Mutating a minibinder against MipA

The target is the MltA-interacting protein MipA from Hyphomonas.

Target sequence: MPLFAAEVNYKFLSLRAFGDDVELDISPYESLEFGPIASFRSGRGDDVENVTVGRLRQIDDALEAGVFGKLTYQSVFTLRDQLSFGAEFLADTSGTHDGYVATFGVGYDRQMTDRFGIGLDIKSRYASEDYMNTYFSIDADNALRSGLPLYQAGSGIKDVDFQISAEYMLTQNWGIVGIASHKHLLGDAADSPVVAIEGDEAQQRFGVGLRFKF

Starting binder sequence: EEEKKLEDDLNSRYLMIFIEISNVDDDNDAAPPPKDQIFITITITIMLFFGGGGILIMIKIIIVIVIDKNGNTKIKVKIYIYIIPYFLEEREK

Every structure and outcome here is computed, and none rests on a binding measurement.

Step 1. Q: The starting binder is the first reference. E1D changes its first residue, which has no steady target contact. Is this mutation predicted to weaken or strengthen association? A: Neither. D1 is just as detached, so shortening the side chain probably changes nothing the target can sense. The reference stays.

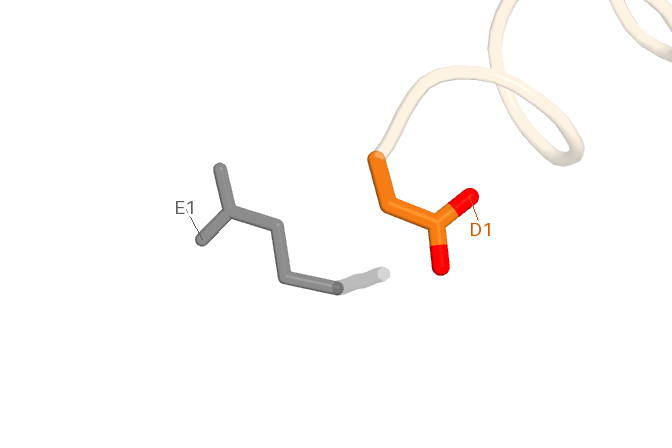
Binder mutation E1D, with old side chains gray and new ones orange; target residues are blue in these close-ups, though none is near enough to appear here. In every panel, a dashed line is a polar contact in that particular model; the text counts only contacts that most of the models share.

Step 2. Q: Binder N23 hydrogen-bonds to target A202 and Q204 and lies against Q203, binder P32 rests on target V194 and V195, and binder L88 touches target V8. Do N23S, P32M and L88I together impair predicted binding? A: Yes, and they are dropped. S23 keeps only its bonds to target Q204, M32 trades target V194 for G199, and I88 merely grazes the target. Binder P33 also lets go of target D200 and Q203. A looser loop may be responsible, but no single mutation can be blamed.

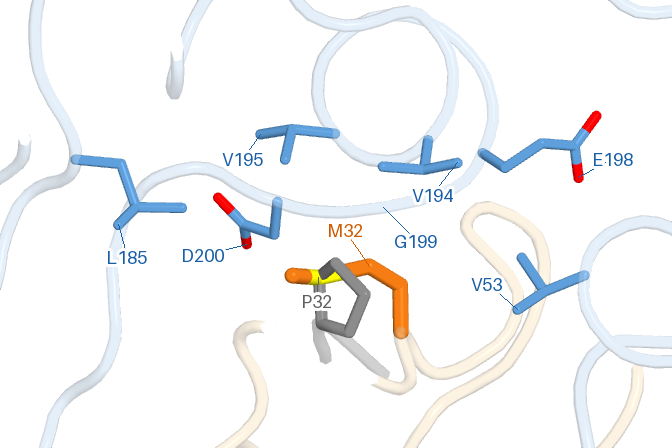
Binder mutation P32M with target V53, V194, V195 and G199.

Step 3. Q: Binder R13 pairs backbones with target F214. Binder D29 hydrogen-bonds to target Y131, lies against Y135 and F136, and forms salt bridges with K158 and K183, while binder A30 touches target G43, R44 and Y135. What affinity change is expected from R13K, D29G and A30D? A: None to speak of, so the reference stays. K13 keeps the backbone pairing, G29 bonds to target G43, and D30 takes over target Y131, Y135, K158 and K183. Moving the carboxylate one position along apparently compensates for removing it.

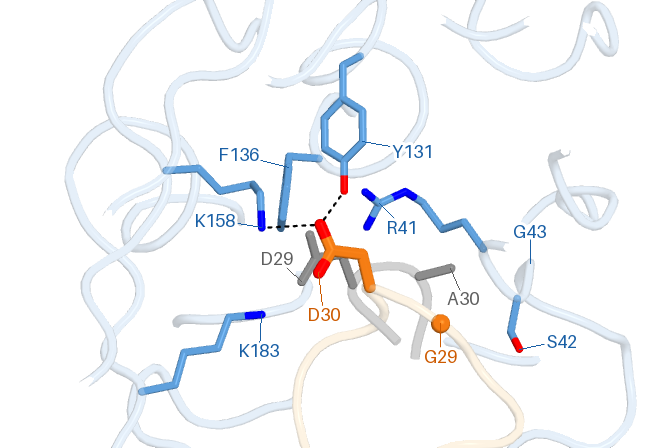
Binder mutations D29G and A30D with target G43, Y131, K158 and K183.

Step 4. Q: Binder L15 pairs backbones with target F212, binder N28 touches target S42 and hydrogen-bonds to G43, and binder K35 bonds to the backbone of target A196 and E198. Are L15V, N28L and K35F predicted to weaken or strengthen association? A: They weaken it and are set aside. The binder shifts. V15 keeps its pairing, but L28 moves to target L185 and Q203, and F35 finds no steady partner. Losing the loop's hydrogen bonds is a plausible cause.

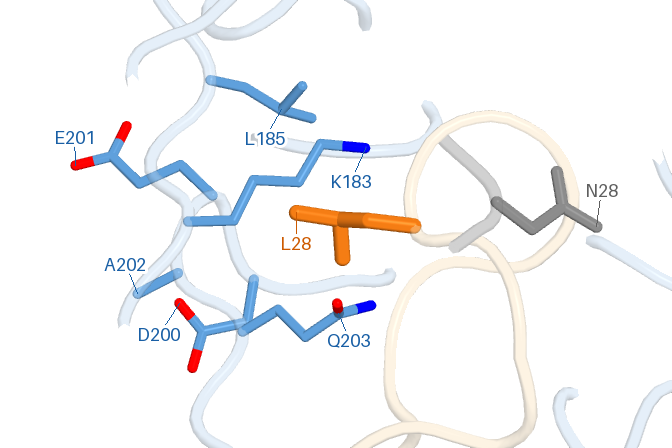
Binder mutation N28L with target K183, L185 and Q203.

Step 5. Q: Binder A31, in the loop after the first strand, has no steady target contact. Does A31I impair predicted binding? A: No, it improves it, and this variant becomes the reference. I31 settles against target R44 and V48. The larger, branched side chain probably covers nonpolar surface that alanine cannot reach. The loop also adjusts: binder D27 gains a hydrogen bond to target Q203 and binder P32 meets target V53, while binder D29 loses its salt bridge to target K183.

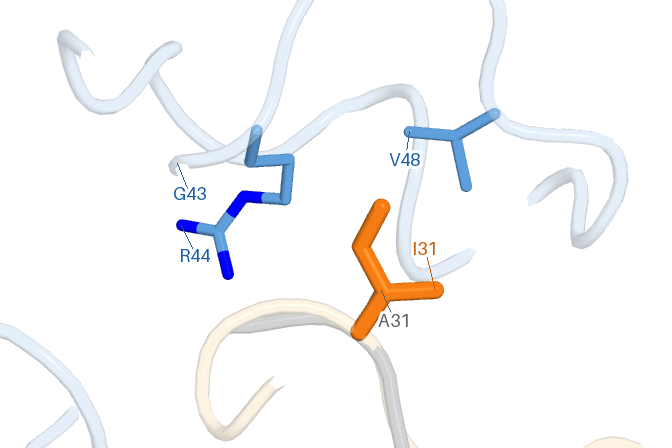
Binder mutation A31I with target G43, R44 and V48.

Step 6. Q: Binder F18, on the first strand, covers target V177, I179, G207, V208 and G209. What affinity change is expected from F18H? A: A large decrease, so F18 stays. H18 touches target L3, G207 and V208 but loses V177, I179 and G209. Glycines leave room on a sheet's face for an aromatic ring, and the smaller, more polar histidine probably fills this greasy hollow poorly.

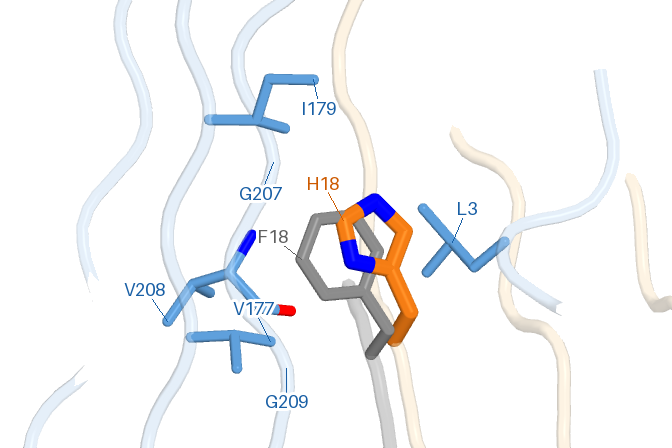
Binder mutation F18H with target V177, I179, G207 and G209.

Step 7. Q: Binder E20 and D27 form salt bridges with target R205 and K183, respectively, and binder E89 touches target Y10. Are E20H, D27T and E89K predicted to weaken or strengthen association? A: They weaken it greatly and are discarded. The variant cannot be placed reliably on the target, so its contacts are unknown. Removing several acids at once may spoil the charge match, but their separate effects are unresolved.

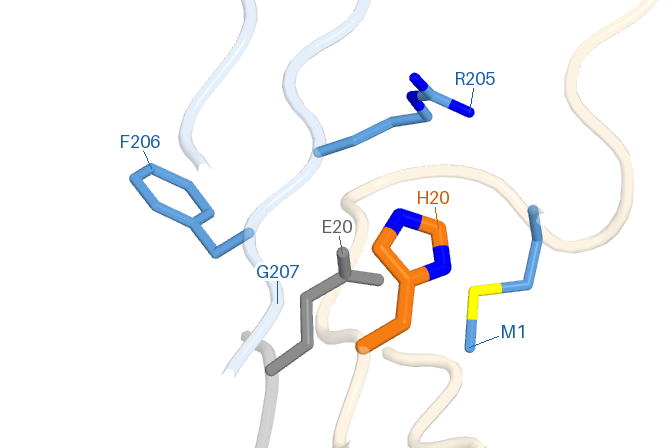
Binder mutation E20H with target R205, F206 and G207.

Step 8. Q: Binder E1 still has no steady target contact in the reference carrying I31. Does E1D impair predicted binding here? A: No, binding is left intact, and the reference is unchanged. D1 again finds no partner, which probably explains the indifference.

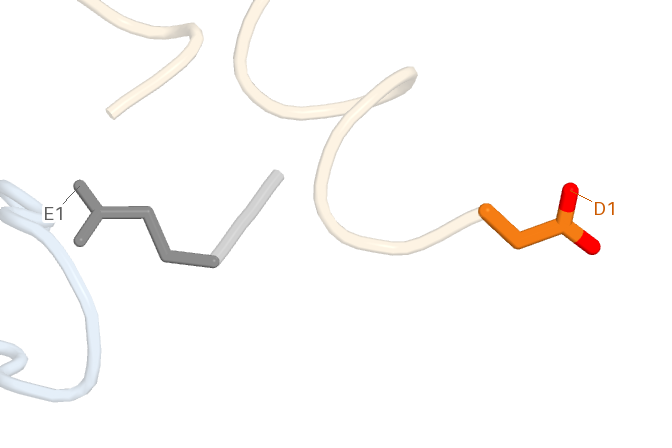
Binder mutation E1D, with no target residue close enough to show.

Step 9. Q: Binder E3, in the opening helix, makes no lasting contact with the target. What affinity change is expected from E3K? A: Hardly any, and the reference stays. K3 makes no lasting contact either, so in this setting the reversed charge seems to have nothing to act on.

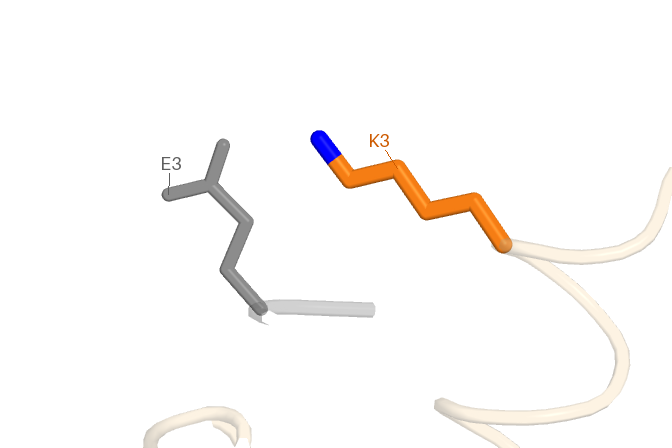
Binder mutation E3K, with no target residue within drawing range.

Step 10. Q: Binder E20 lies against target R205 and G207 and forms a salt bridge with R205. In the binder's tail, E92 brushes target P28 and K93 touches target E30. Are E20A, E92R and K93R predicted to weaken or strengthen association? A: Neither, and they are not adopted. A20 still touches target R205, while both new arginines lack steady partners. The salt bridge thus looks dispensable, and its loss alone is unlikely to explain step 7.

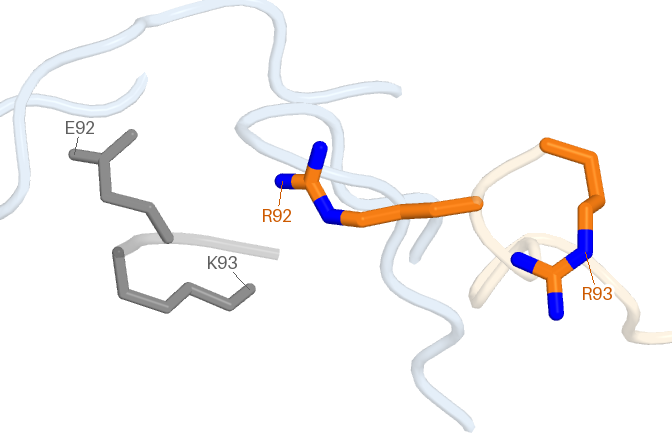
Binder mutations E92R and K93R, with no target residue near enough to draw.

Step 11. Q: Binder M16, on the first strand, rests against target L3 and V177. Does M16L impair predicted binding? A: No, binding is about the same, and M16 stays. L16 keeps target L3 and exchanges V177 for R211. Two nonpolar side chains of similar size apparently serve equally well.

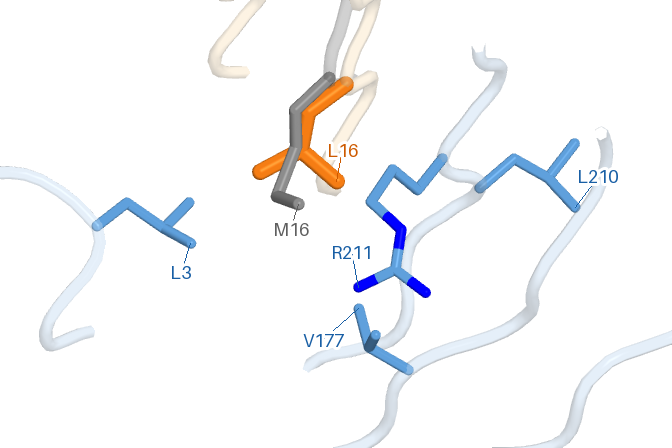
Binder mutation M16L with target L3, V177 and R211.

Step 12. Q: Binder I21 pairs backbones with target F206 and leans on it, binder M58 touches target F4, and binder E92 brushes target P28. What affinity change is expected from I21D, M58Y and E92H? A: A large decrease, and all are dropped. No trustworthy arrangement of the complex emerges. I21D is a suspect, since aspartate favors strands poorly and would put a charge beside a phenylalanine, but it is not tested alone.

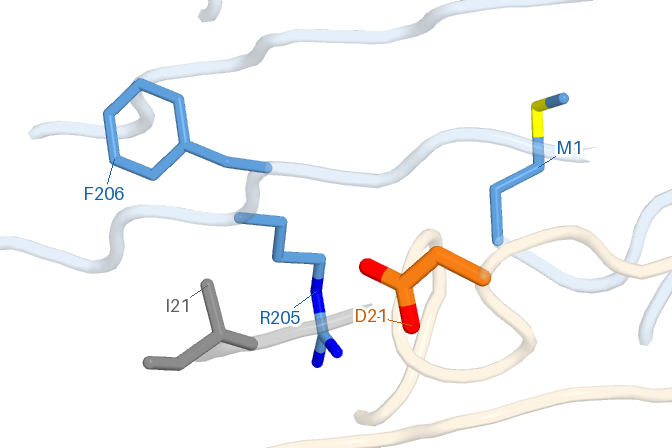
Binder mutation I21D with target M1, R205 and F206.

Step 13. Q: Binder D29 engages target Y131, Y135, F136 and K158, while binder D9 and Q37 only graze target K213 and E49, respectively. Are D9Y, D29I and Q37N predicted to weaken or strengthen association? A: They weaken it sharply, and the reference stays. Y9 and N37 have no steady partners, I29 only skims target G43 and Q203, and binder D27 loses target K183. Unlike in step 3, no new aspartate replaces D29, which may explain the difference, though the other mutations could contribute.

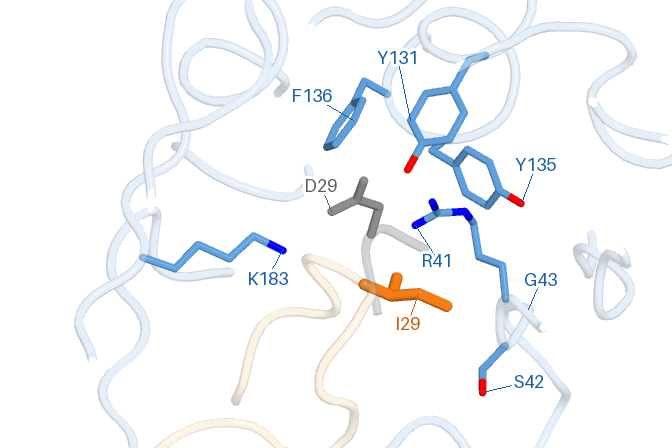
Binder mutation D29I with target G43, Y131, Y135 and F136.

Step 14. Q: Binder N28 touches target S42 and hydrogen-bonds to the backbone of G43. Binder I61 has no steady target contact, and binder F87 brushes target V8 and N9. Do N28D, I61V and F87S impair predicted binding? A: Yes, severely, so they are discarded. The binder shifts, D28 loses the hydrogen bond, and V61 and S87 have no steady partners. Binder D29 ends up near the like charge of target D159. Aspartate lacks asparagine's side-chain hydrogen-bond donor, which may matter, although the cause is not isolated.

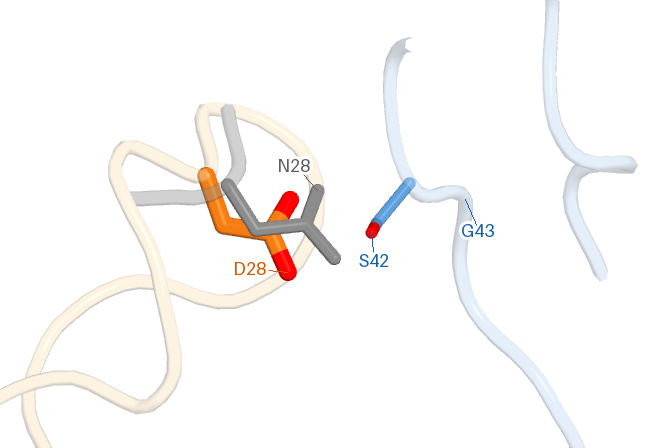
Binder mutation N28D with target S42 and G43.

Step 15. Q: The binder's last residue, K93, touches target E30. What affinity change is expected from K93N? A: None of note, and K93 stays. N93 loses the contact, as arginine does in step 10, suggesting that this end of the chain adds little.

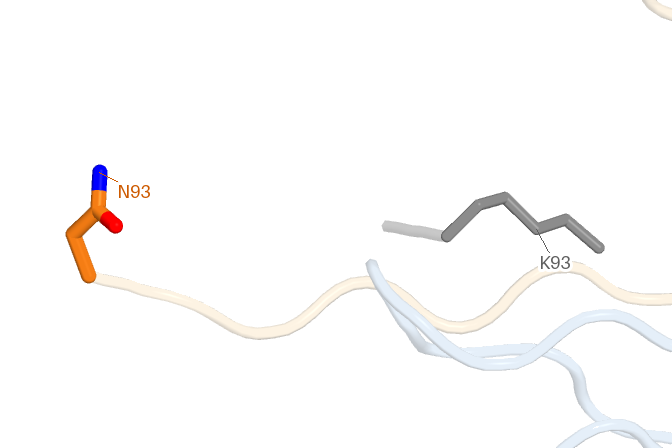
Binder mutation K93N, with no target residue close enough to appear.

Step 16. Q: Binder E3 and L56 have no steady target contacts, and binder D9 only grazes target K213. Are E3K, D9T and L56K predicted to weaken or strengthen association? A: They strengthen it, and all three enter the reference. K3 forms a salt bridge with target E33 and hydrogen-bonds to the backbone of E30, T9 rests on target R211, and K56 brushes target E7. Binder K5 and L10 also reach target Q111 and A5. The opening helix appears to dock as an extra surface. Since E3K alone makes no difference in step 9, the gain probably requires at least one of its companions.

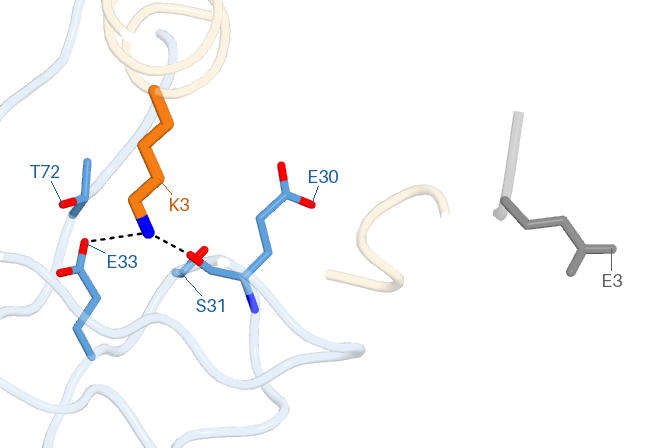
Binder mutation E3K with target E30, S31, E33 and T72.

Step 17. Q: Binder I19, in the middle of the first strand, pairs backbones with target V208. Does I19P impair predicted binding? A: Yes, greatly, so I19 stays. P19 loses the pairing and merely skims target L3. The binder shifts, and its helix loses target E33, Q111 and A5. Proline has no backbone NH to donate and distorts strands, so it likely breaks the shared sheet.

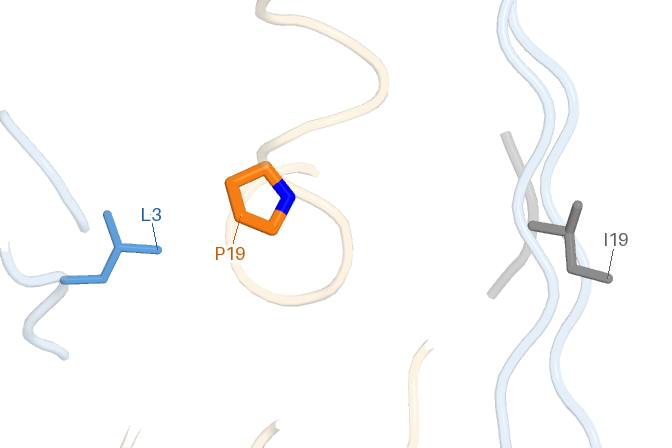
Binder mutation I19P with target L3.

Step 18. Q: Binder L15 and I21 pair backbones with target F212 and F206, respectively, and binder Q37 hydrogen-bonds to target E49. What affinity change is expected from L15S, I21D and Q37R? A: A large decrease, and none is kept. The complex cannot be modelled with confidence. The same happens with I21D in step 12, which strengthens the suspicion against it without clearing the other mutations.

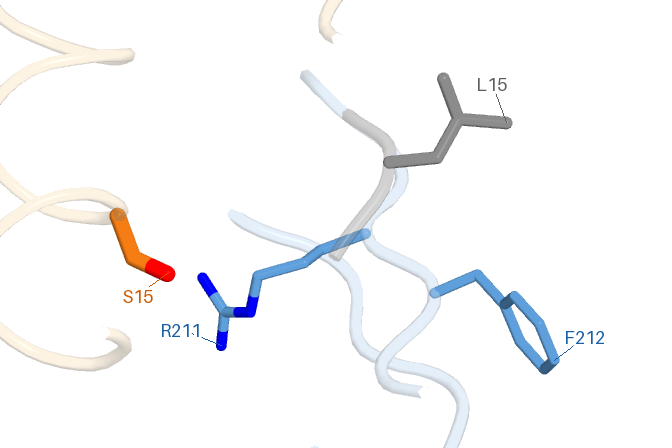
Binder mutation L15S with target R211 and F212.

The best design is the reference from step 16, carrying E3K, D9T, A31I and L56K. Its interface is modelled with confidence, and its predicted binding is far better than that of the starting binder.

Final binder sequence: EEKKKLEDTLNSRYLMIFIEISNVDDDNDAIPPPKDQIFITITITIMLFFGGGGIKIMIKIIIVIVIDKNGNTKIKVKIYIYIIPYFLEEREK

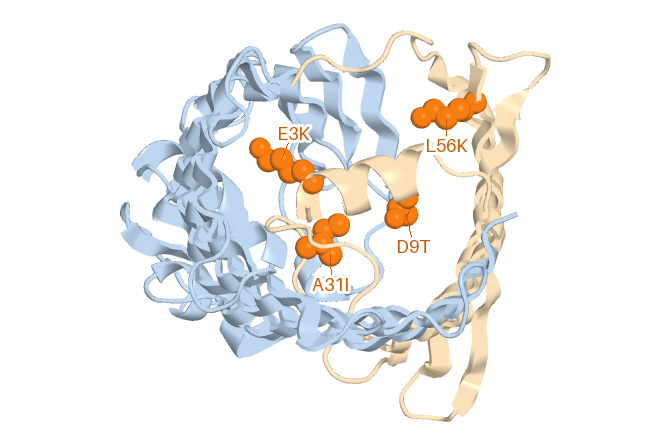
The final complex, with the target pale blue, the binder pale orange and the side chains that differ from the start as orange spheres.

What does this target want? The predictions favor an unbroken binder strand, with L15, I17, I19 and I21 pairing backbones with target F212, L210, V208 and F206. They favor phenylalanine at binder position 18, over target V177, I179, G207 and G209. Proline at binder position 19 and histidine at 18 are strongly disfavored, and aspartate at 21 is suspect.

In the following loop, the predictions favor a bulky nonpolar side chain at binder position 31, against target R44 and V48. They also appear to favor an aspartate at binder position 29 or 30, facing target Y131 and K158. Binder N23, N28, P32 and K35 are worth keeping, though that evidence comes only from combined mutations.

Binder K3, T9 and K56 are favored as a set, which brings the opening helix against target E33 and R211. By contrast, the substitutions tried at binder positions 1, 16 and 93 make little predicted difference, and the salt bridge from binder E20 to target R205 appears optional.